The target is a DUF86 domain-containing protein from the bacterial candidate phyla: MRIDRDRLHLLHIRDAIAKIEEYVQDTTFDEFADQGRTYDAIMLQFIVIGEAINDLSSQFKEQHAAVPWHKPVGMRNQIAHGYFDVKPDIVWQTIQENVPELKKHIEGLV

The starting binder is a nanobody (VHH), numbered sequentially rather than by an antibody scheme: QVQLQESGGGTVQPGGSLKLSCSAAPEFDLSDYDVGWFRQAPGQEREFVAGIIRYGDITYYADSVKGRFTISRDNAMNAVYLQMNSVKAEDTAVYYCAATSGGKVLHLPSNYDYWGQGTQVTVSS

Here is the predicted structure of the unmutated complex.
């Protein structure tokens, strides 16, 4: 019954990361860049991650300042403010370069 | 039979530099493959370091090495390199190169068809 609110948000982040990995696992860049169902599903998960990070308490984020909280929030903001201006190659780069480090940090906190 | 061979490993001091090479047998043309570098420290899972796609100039880096390591391709030498600068103790690991023709993300080991035997890099004072 008593779930720490910050822990609930961390679980949402973990689950969204897992969905990104599942959706991209067997997708080629060409399929991804067509901006179909897989692309939109992954973009939604970036929104979910950024929202969950924004819902974490300031105290929690200060206690865990080694986590790059600003990167996924920045991606969420780009998507929210200009979905069609976001380029598929930038999202593809983010999945490979930034998501794995966030995953490591989140798995260490849950 | 090993189709990929890593070389250039060794001991290096913190802050130093080392260049790893991934070369292939003559019948195995690396220019046709995406190539990734991975590393594994004892007791840890194999982790992505850097990747380069088959067209030769699009690269990806793990956050932990970005700005310090550079992956490059030399098609004339049938080789892919990992230049390691400003090395840290956490860079100590066995380094593997891997190749695939799949066009998928480069950071997942399961996407790679061919693997080298590995070369040890040790960062010590």

The site is mostly helical. Target E21, V24, F29, W92, I95, Q96, E97, V99, P100, E101 and K104 lie in helices, and Q25 to T28 form a loop. The nanobody meets this surface with CDR3 residues 103 to 108, CDR2 residue Y60 and several framework residues. All structures and binding effects described here are computed predictions, not measurements. The starting design is the current lead until a variant outranks it.

Trial 1, G103->L + L106->P in CDR3, comes out far behind in the prediction. In the lead, both residues bind through their backbones, G103 to the backbone of target F29 and L106 to target Q96. The variant cannot be placed reliably on the target. Proline lacks an amide hydrogen and restricts the backbone, while leucine removes glycine's flexibility, so either could disturb these hydrogen bonds.

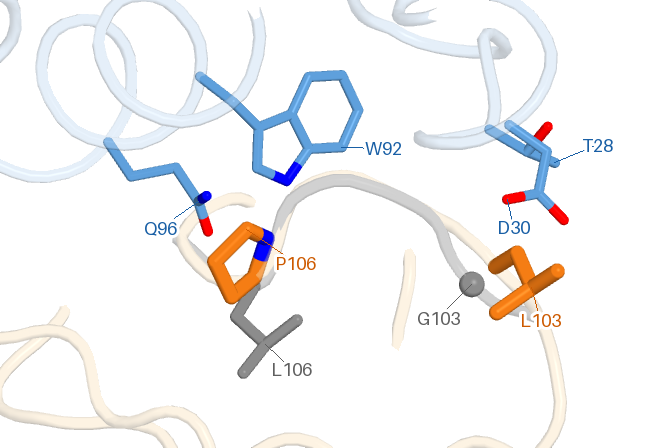
G103->L + L106->P overlaid on the lead's pose near target T28, D30, W92 and Q96, with old side chains gray, new ones orange and target residues blue. Here and below, any dashes link polar atoms that lie close in one sampled model; a bond that most other predictions lack is treated as absent in the text.

In trial 2, I53->S + V105->P is predicted to bind much worse. I53 in CDR2 has no persistent target contact, whereas V105 in CDR3 rests against target V24, W92 and Q96. No dependable binding mode emerges. Proline may distort the loop at this largely hydrophobic patch, although the loss of I53 could also matter.

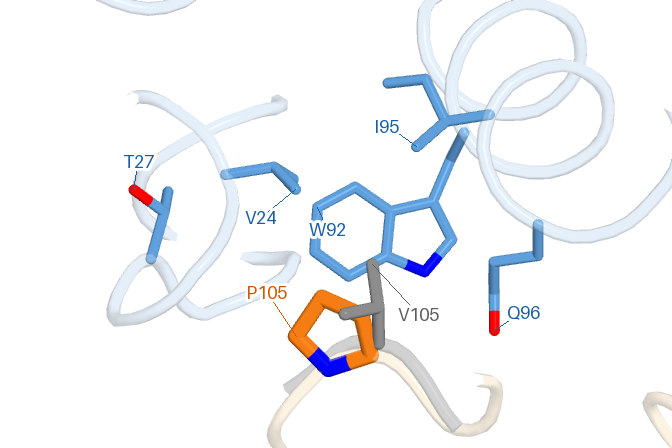
V105->P overlaid on the lead's pose beside target V24, W92, I95 and Q96.

Trial 3 combines Y60->N in CDR2 with L108->V in CDR3 and is predicted to be strongly deleterious. The tyrosine lies across target W92, Q93, Q96 and E97, and the leucine touches target Q25. Both replacements are smaller and might leave these surfaces uncovered, but the variant's placement is too uncertain to tell.

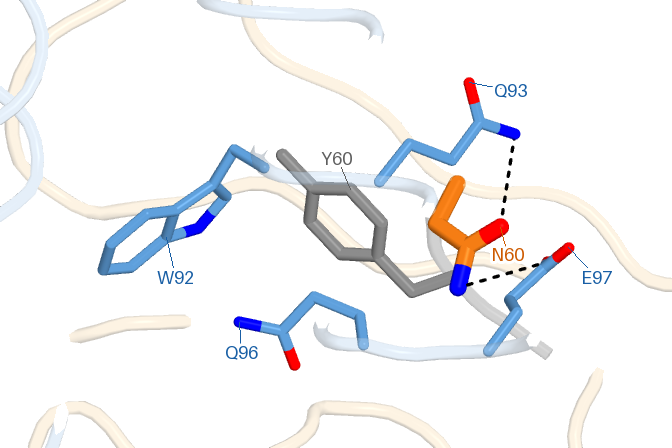
Y60->N with target W92, Q93, Q96 and E97.

Trial 4, Y60->H + H107->Y, comes out ahead in the prediction. In CDR3, Y107 keeps the histidine's contacts with target I95, Q96 and P100 and also reaches target E21, forming a hydrogen bond. Tyrosine suits such a spot, with a ring for the nonpolar surface and a hydroxyl for the carboxylate beyond it. H60 touches only target Q96.

Nearby, binder V105, L106 and S110 gain contacts with target I95, Q96 and Q25, respectively. In the framework, Y61 loses its hydrogen bond to target E97, and D63 its polar links to target K71 and N98. The closer CDR3 fit plausibly outweighs these losses, though neither replacement is tested alone. Both are carried forward.

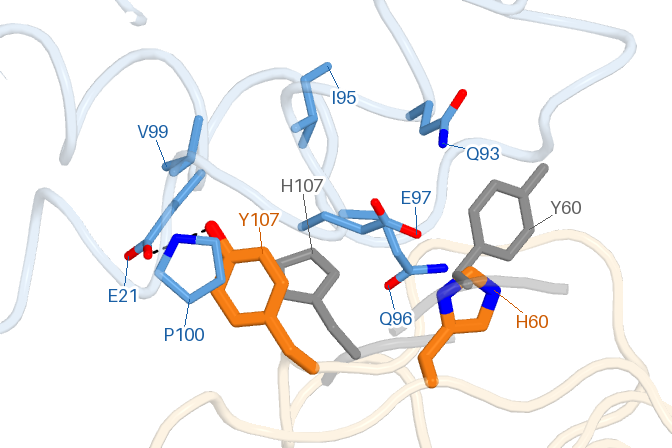
H107->Y and Y60->H with target E21, I95, Q96, E97 and P100.

In trial 5, the CDR3 pair V105->I + S110->N gives a better predicted binder. Isoleucine retains valine's contacts with target V24, W92 and I95 and restores one with Q96. It keeps the branch at the beta carbon while adding one carbon, which may fill the patch more completely. N110 touches target Q25 as serine did. The credit cannot be divided, and both replacements enter the current lead.

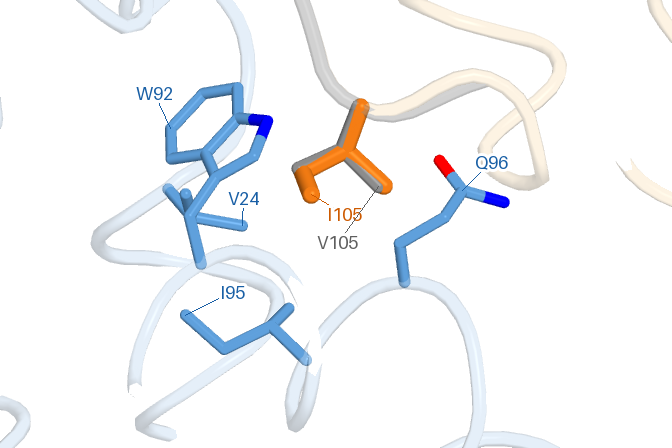
V105->I against target V24, W92, I95 and Q96.

Trial 6, G102->L + Y107->R, is predicted to destabilize the complex severely. G102 in CDR3 only grazes target T28. Arginine might seem a natural partner for target E21, but it gives up the ring that covers target I95, Q96 and P100. The variant has no reliable docked position, and added bulk at 102 may contribute.

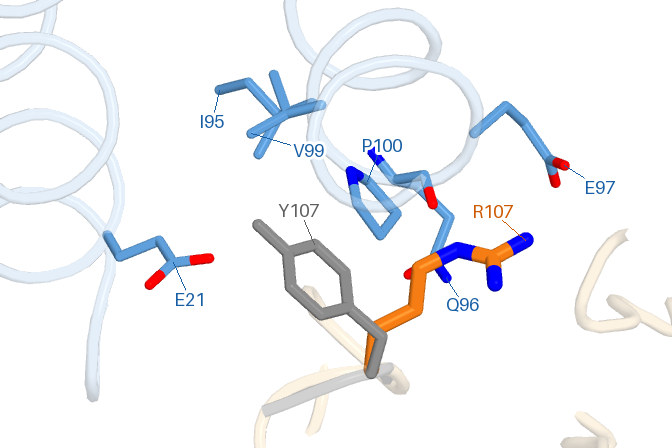
Y107->R overlaid on the lead's pose near target E21, I95, Q96 and P100.

With I105->L + Y107->H, trial 7 falls far behind in the prediction and loses a well-defined binding mode. Histidine probably cannot reach target E21 as tyrosine does, yet it was compatible with the starting complex. Suspicion therefore also falls on leucine, whose different branching may fit poorly against target V24, W92 and I95.

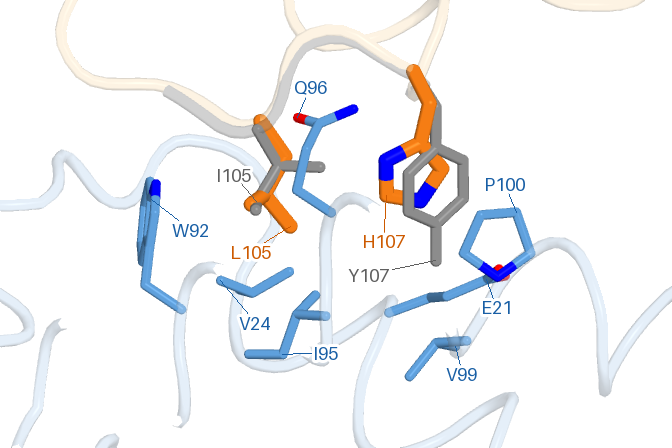
I105->L + Y107->H overlaid on the lead's pose among target E21, V24, W92, I95 and P100.

Trial 8, G103->M + N111->R, yields a much poorer predicted binder. Both CDR3 positions hydrogen-bond to the target's backbone in the lead, G103 at F29 and N111 at D26. The variant's orientation is unresolved. A long arginine may be unable to reproduce asparagine's short-range bond, and methionine may alter the loop around 103.

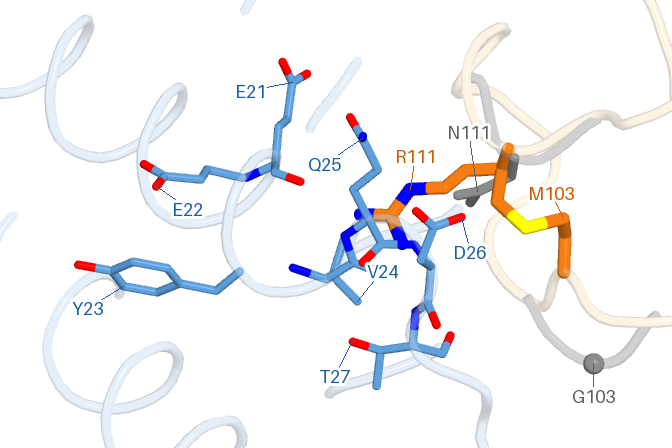
G103->M + N111->R overlaid on the lead's pose beside target E21 to T27.

In trial 9, H60->Q + N110->A is predicted to bind far worse. In the current lead, H60 touches target Q96 and hydrogen-bonds to target E97. Glutamine keeps the Q96 contact but bonds to that residue's backbone instead, and framework K66 loses its salt bridge to target E97. A110 still touches target Q25. Releasing E97 may cost something, though these modest shifts hardly explain so large a drop.

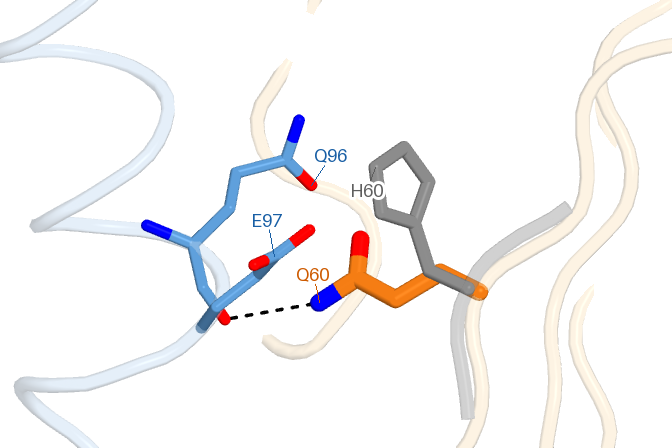
H60->Q with target Q96 and E97.

Trial 10, L106->P + Y107->T, is predicted to be highly deleterious, with no trustworthy arrangement of the complex. Proline again threatens the backbone hydrogen bond from binder 106 to target Q96. Threonine has a hydroxyl but is probably too short to span from target I95 and P100 to E21 as tyrosine does.

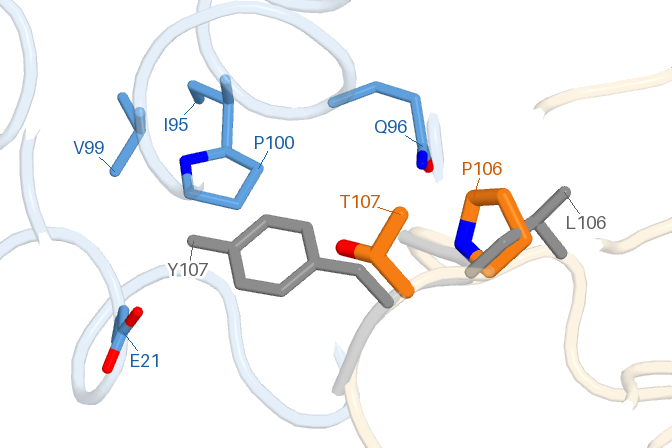
Y107->T + L106->P overlaid on the lead's pose near target E21, I95, Q96 and P100.

Trial 11 pairs Y107->F with L108->S and comes out far behind in the prediction. In the lead, both residues meet target E21, Y107 with a hydrogen bond and L108 through side-chain contact. Phenylalanine keeps the ring but lacks the hydroxyl, and serine removes most of leucine's bulk. Weakening both contacts could explain why the variant finds no settled position.

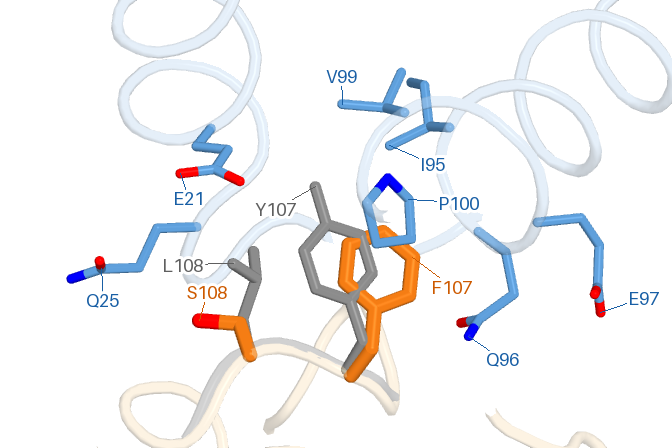
Y107->F + L108->S overlaid on the lead's pose near target E21, Q25, I95 and P100.

In trial 12, Y107->F + L108->D is also a far poorer predicted binder without a reliable placement. Aspartate would put a negative charge beside target E21, where repulsion is likely. The shared phenylalanine points to a role for the tyrosine hydroxyl, but does not isolate it, because both variants also lose L108.

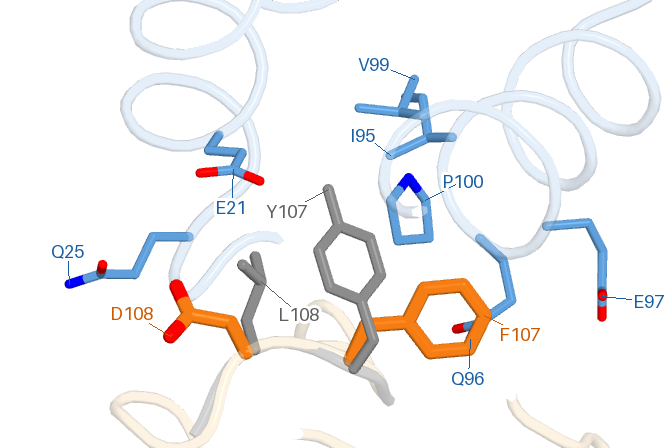
Y107->F + L108->D overlaid on the lead's pose near target E21, Q25, I95 and P100.

Trial 13, H60->T + G103->Y, is predicted to bind worse. Threonine preserves the contact with target Q96 and the hydrogen bond to target E97. Y103 keeps the backbone bond to target F29 and adds contact with that residue, so glycine is not essential to this binding mode. However, framework E47 loses its salt bridge to target K104, which may offset the added contact.

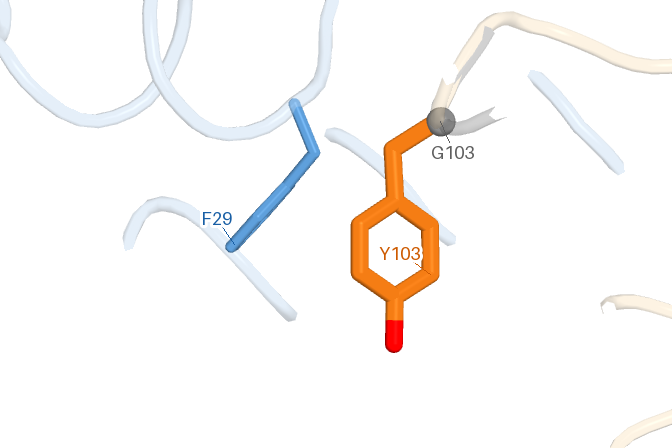
G103->Y beside target F29.

In trial 14, I105->F + L106->F is predicted to destabilize the complex greatly. I105 fits against target V24, W92, I95 and Q96, and L106 both touches and hydrogen-bonds to Q96. The variant cannot be positioned with confidence. Two adjacent rings may be too bulky here, suggesting that shape matters as well as hydrophobicity.

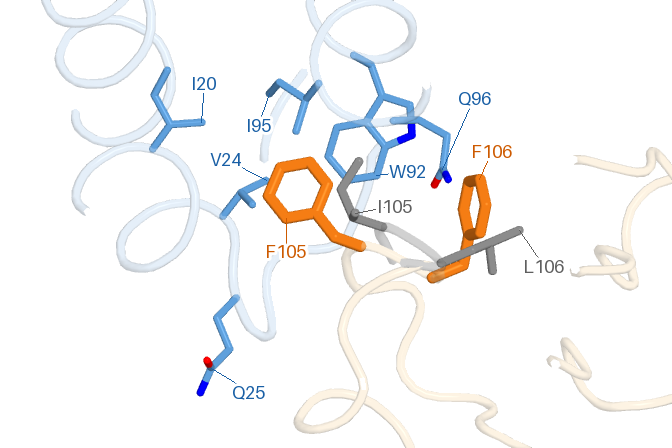
I105->F + L106->F overlaid on the lead's pose near target V24, W92, I95 and Q96.

Trial 15, Y55->S + D57->G in CDR2, is predicted to be beneficial. Neither position has a lasting target contact before or after, and the only interface change is that binder L106 loses its packing against target Q96. The contacts thus do not explain the gain. An indirect effect on loop shape, or of removing a negative charge when facing an acidic site, is conceivable. Both replacements join the current lead.

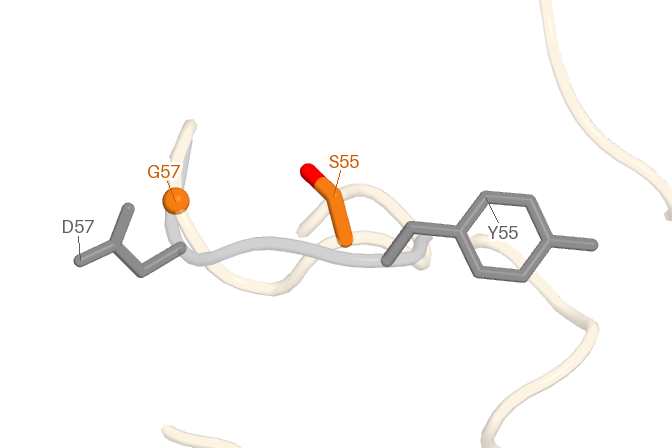
Y55->S + D57->G, with no target residue close enough to be drawn.

In trial 16, F28->L + D32->T in CDR1 is predicted to be neutral. Neither the old nor the new residues engage the target consistently, which fits the lack of effect. The pair is not carried forward.

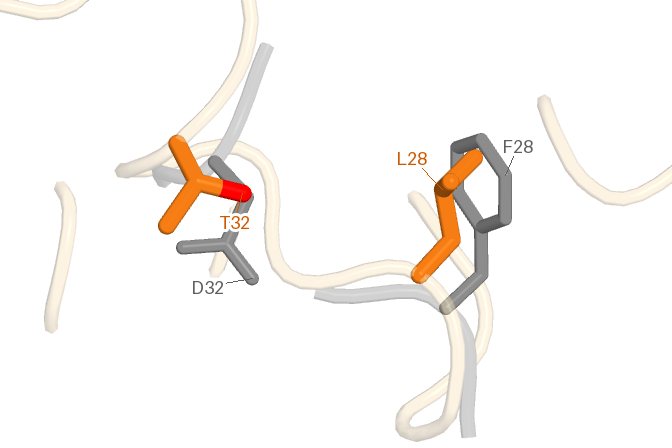
F28->L + D32->T, with no target residue near enough to show.

Trial 17, G102->L + L106->R, is predicted to bind much worse, and its binding mode is undetermined. In the lead, G102 brushes target T28 and the L106 backbone bonds to target Q96. Arginine could in principle keep that bond, but its long, charged side chain may unsettle the loop. The leucine at 102 may also contribute.

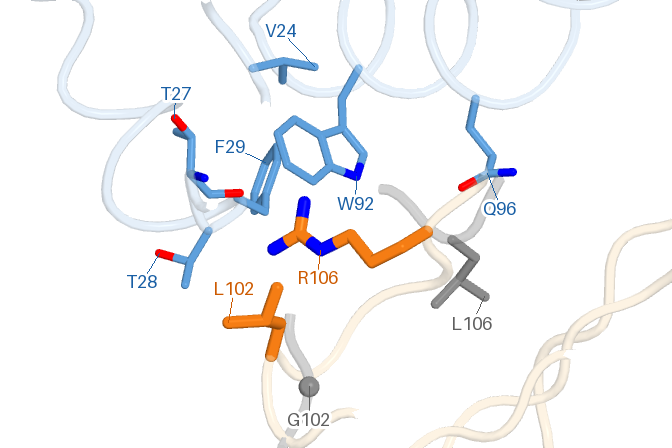
L106->R + G102->L overlaid on the lead's pose near target T28, F29, W92 and Q96.

Trial 18, G102->L + L108->W, lands far behind in the prediction. L102 only grazes target T28, as glycine did, while tryptophan extends the contact at 108 from target E21 to V24 and Q25. Meanwhile, binder Y107 no longer lies against target E21 and I95, and binder K104 loses its salt bridge to target D26. The large ring may gain surface by displacing its neighbors, although G102->L, present in other poor variants, cannot be cleared.

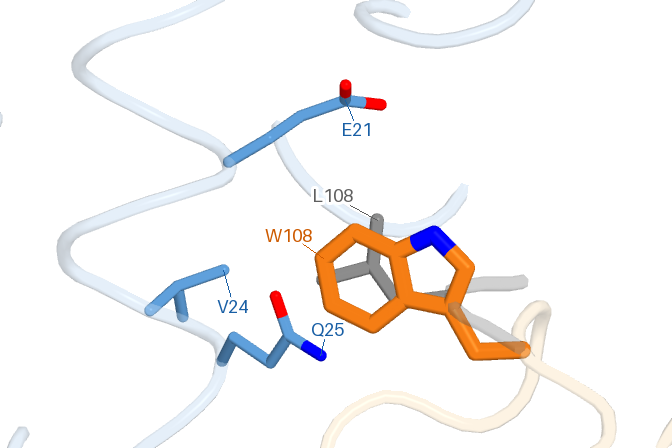
L108->W with target E21, V24 and Q25.

In trial 19, L108->R + N111->S is predicted to be strongly deleterious. Arginine could pair with target E21, which leucine merely touches, but might compete with binder Y107 for it. Serine may be too short to keep asparagine's hydrogen bond to the backbone of target D26. No credible complex emerges to distinguish these explanations.

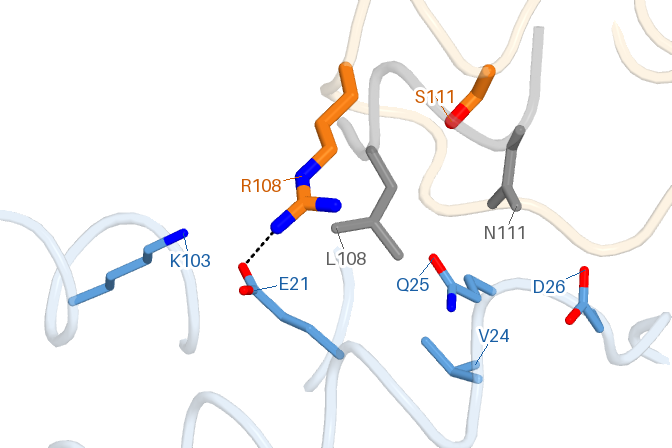
L108->R + N111->S overlaid on the lead's pose near target E21, V24, Q25 and D26.

The best design is the lead from trial 15, carrying Y55->S + D57->G + Y60->H + V105->I + H107->Y + S110->N. It is predicted to bind far better than the starting nanobody, with a confidently modelled interface: QVQLQESGGGTVQPGGSLKLSCSAAPEFDLSDYDVGWFRQAPGQEREFVAGIIRSGGITHYADSVKGRFTISRDNAMNAVYLQMNSVKAEDTAVYYCAATSGGKILYLPNNYDYWGQGTQVTVSS

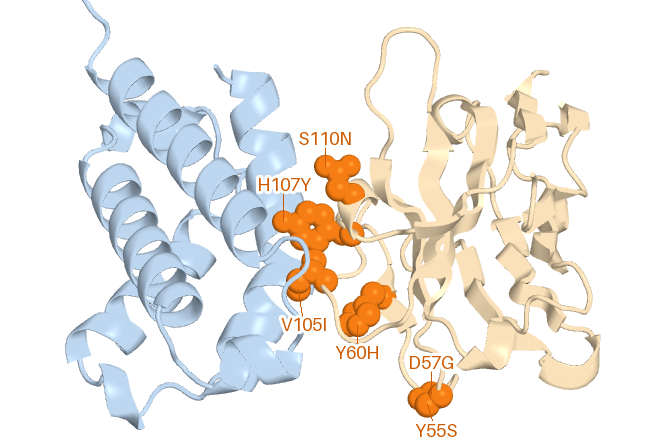
The final complex, with the target pale blue, the binder pale orange and side chains that differ from the start as orange spheres.

Against this target, the predictions favor an interface carried by CDR3, with closely fitted side chains and backbone hydrogen bonds. At binder 105 they favor isoleucine, a beta-branched hydrophobic residue, against target V24, W92, I95 and Q96. At 107 they favor tyrosine, whose ring covers target I95, Q96 and P100 while its hydroxyl reaches E21. Leucine is preferred on either side, at 106 with its backbone bonded to target Q96 and at 108 against target E21.

Along the target's Q25 to F29 stretch, the favored binder has glycines at 102 and 103, with the latter bonded to the F29 backbone. Its K104 pairs with target D26, its N110 touches Q25, and its N111 bonds to the D26 backbone. Outside CDR3, it has histidine at 60 against target Q96, a salt bridge from framework E47 to target K104, and small residues at 55 and 57 for reasons that remain unclear.

The predictions disfavor variants with proline at binder 105 or 106, phenylalanine at both, anything tried in place of Y107 or L108, or larger residues at 102 or 103. Because replacements come in pairs, these cautions apply most firmly to the combinations tested. Extra contact alone is a poor guide, since the variants that add a large ring at 103 or 108 lose an existing salt bridge and are predicted to bind worse.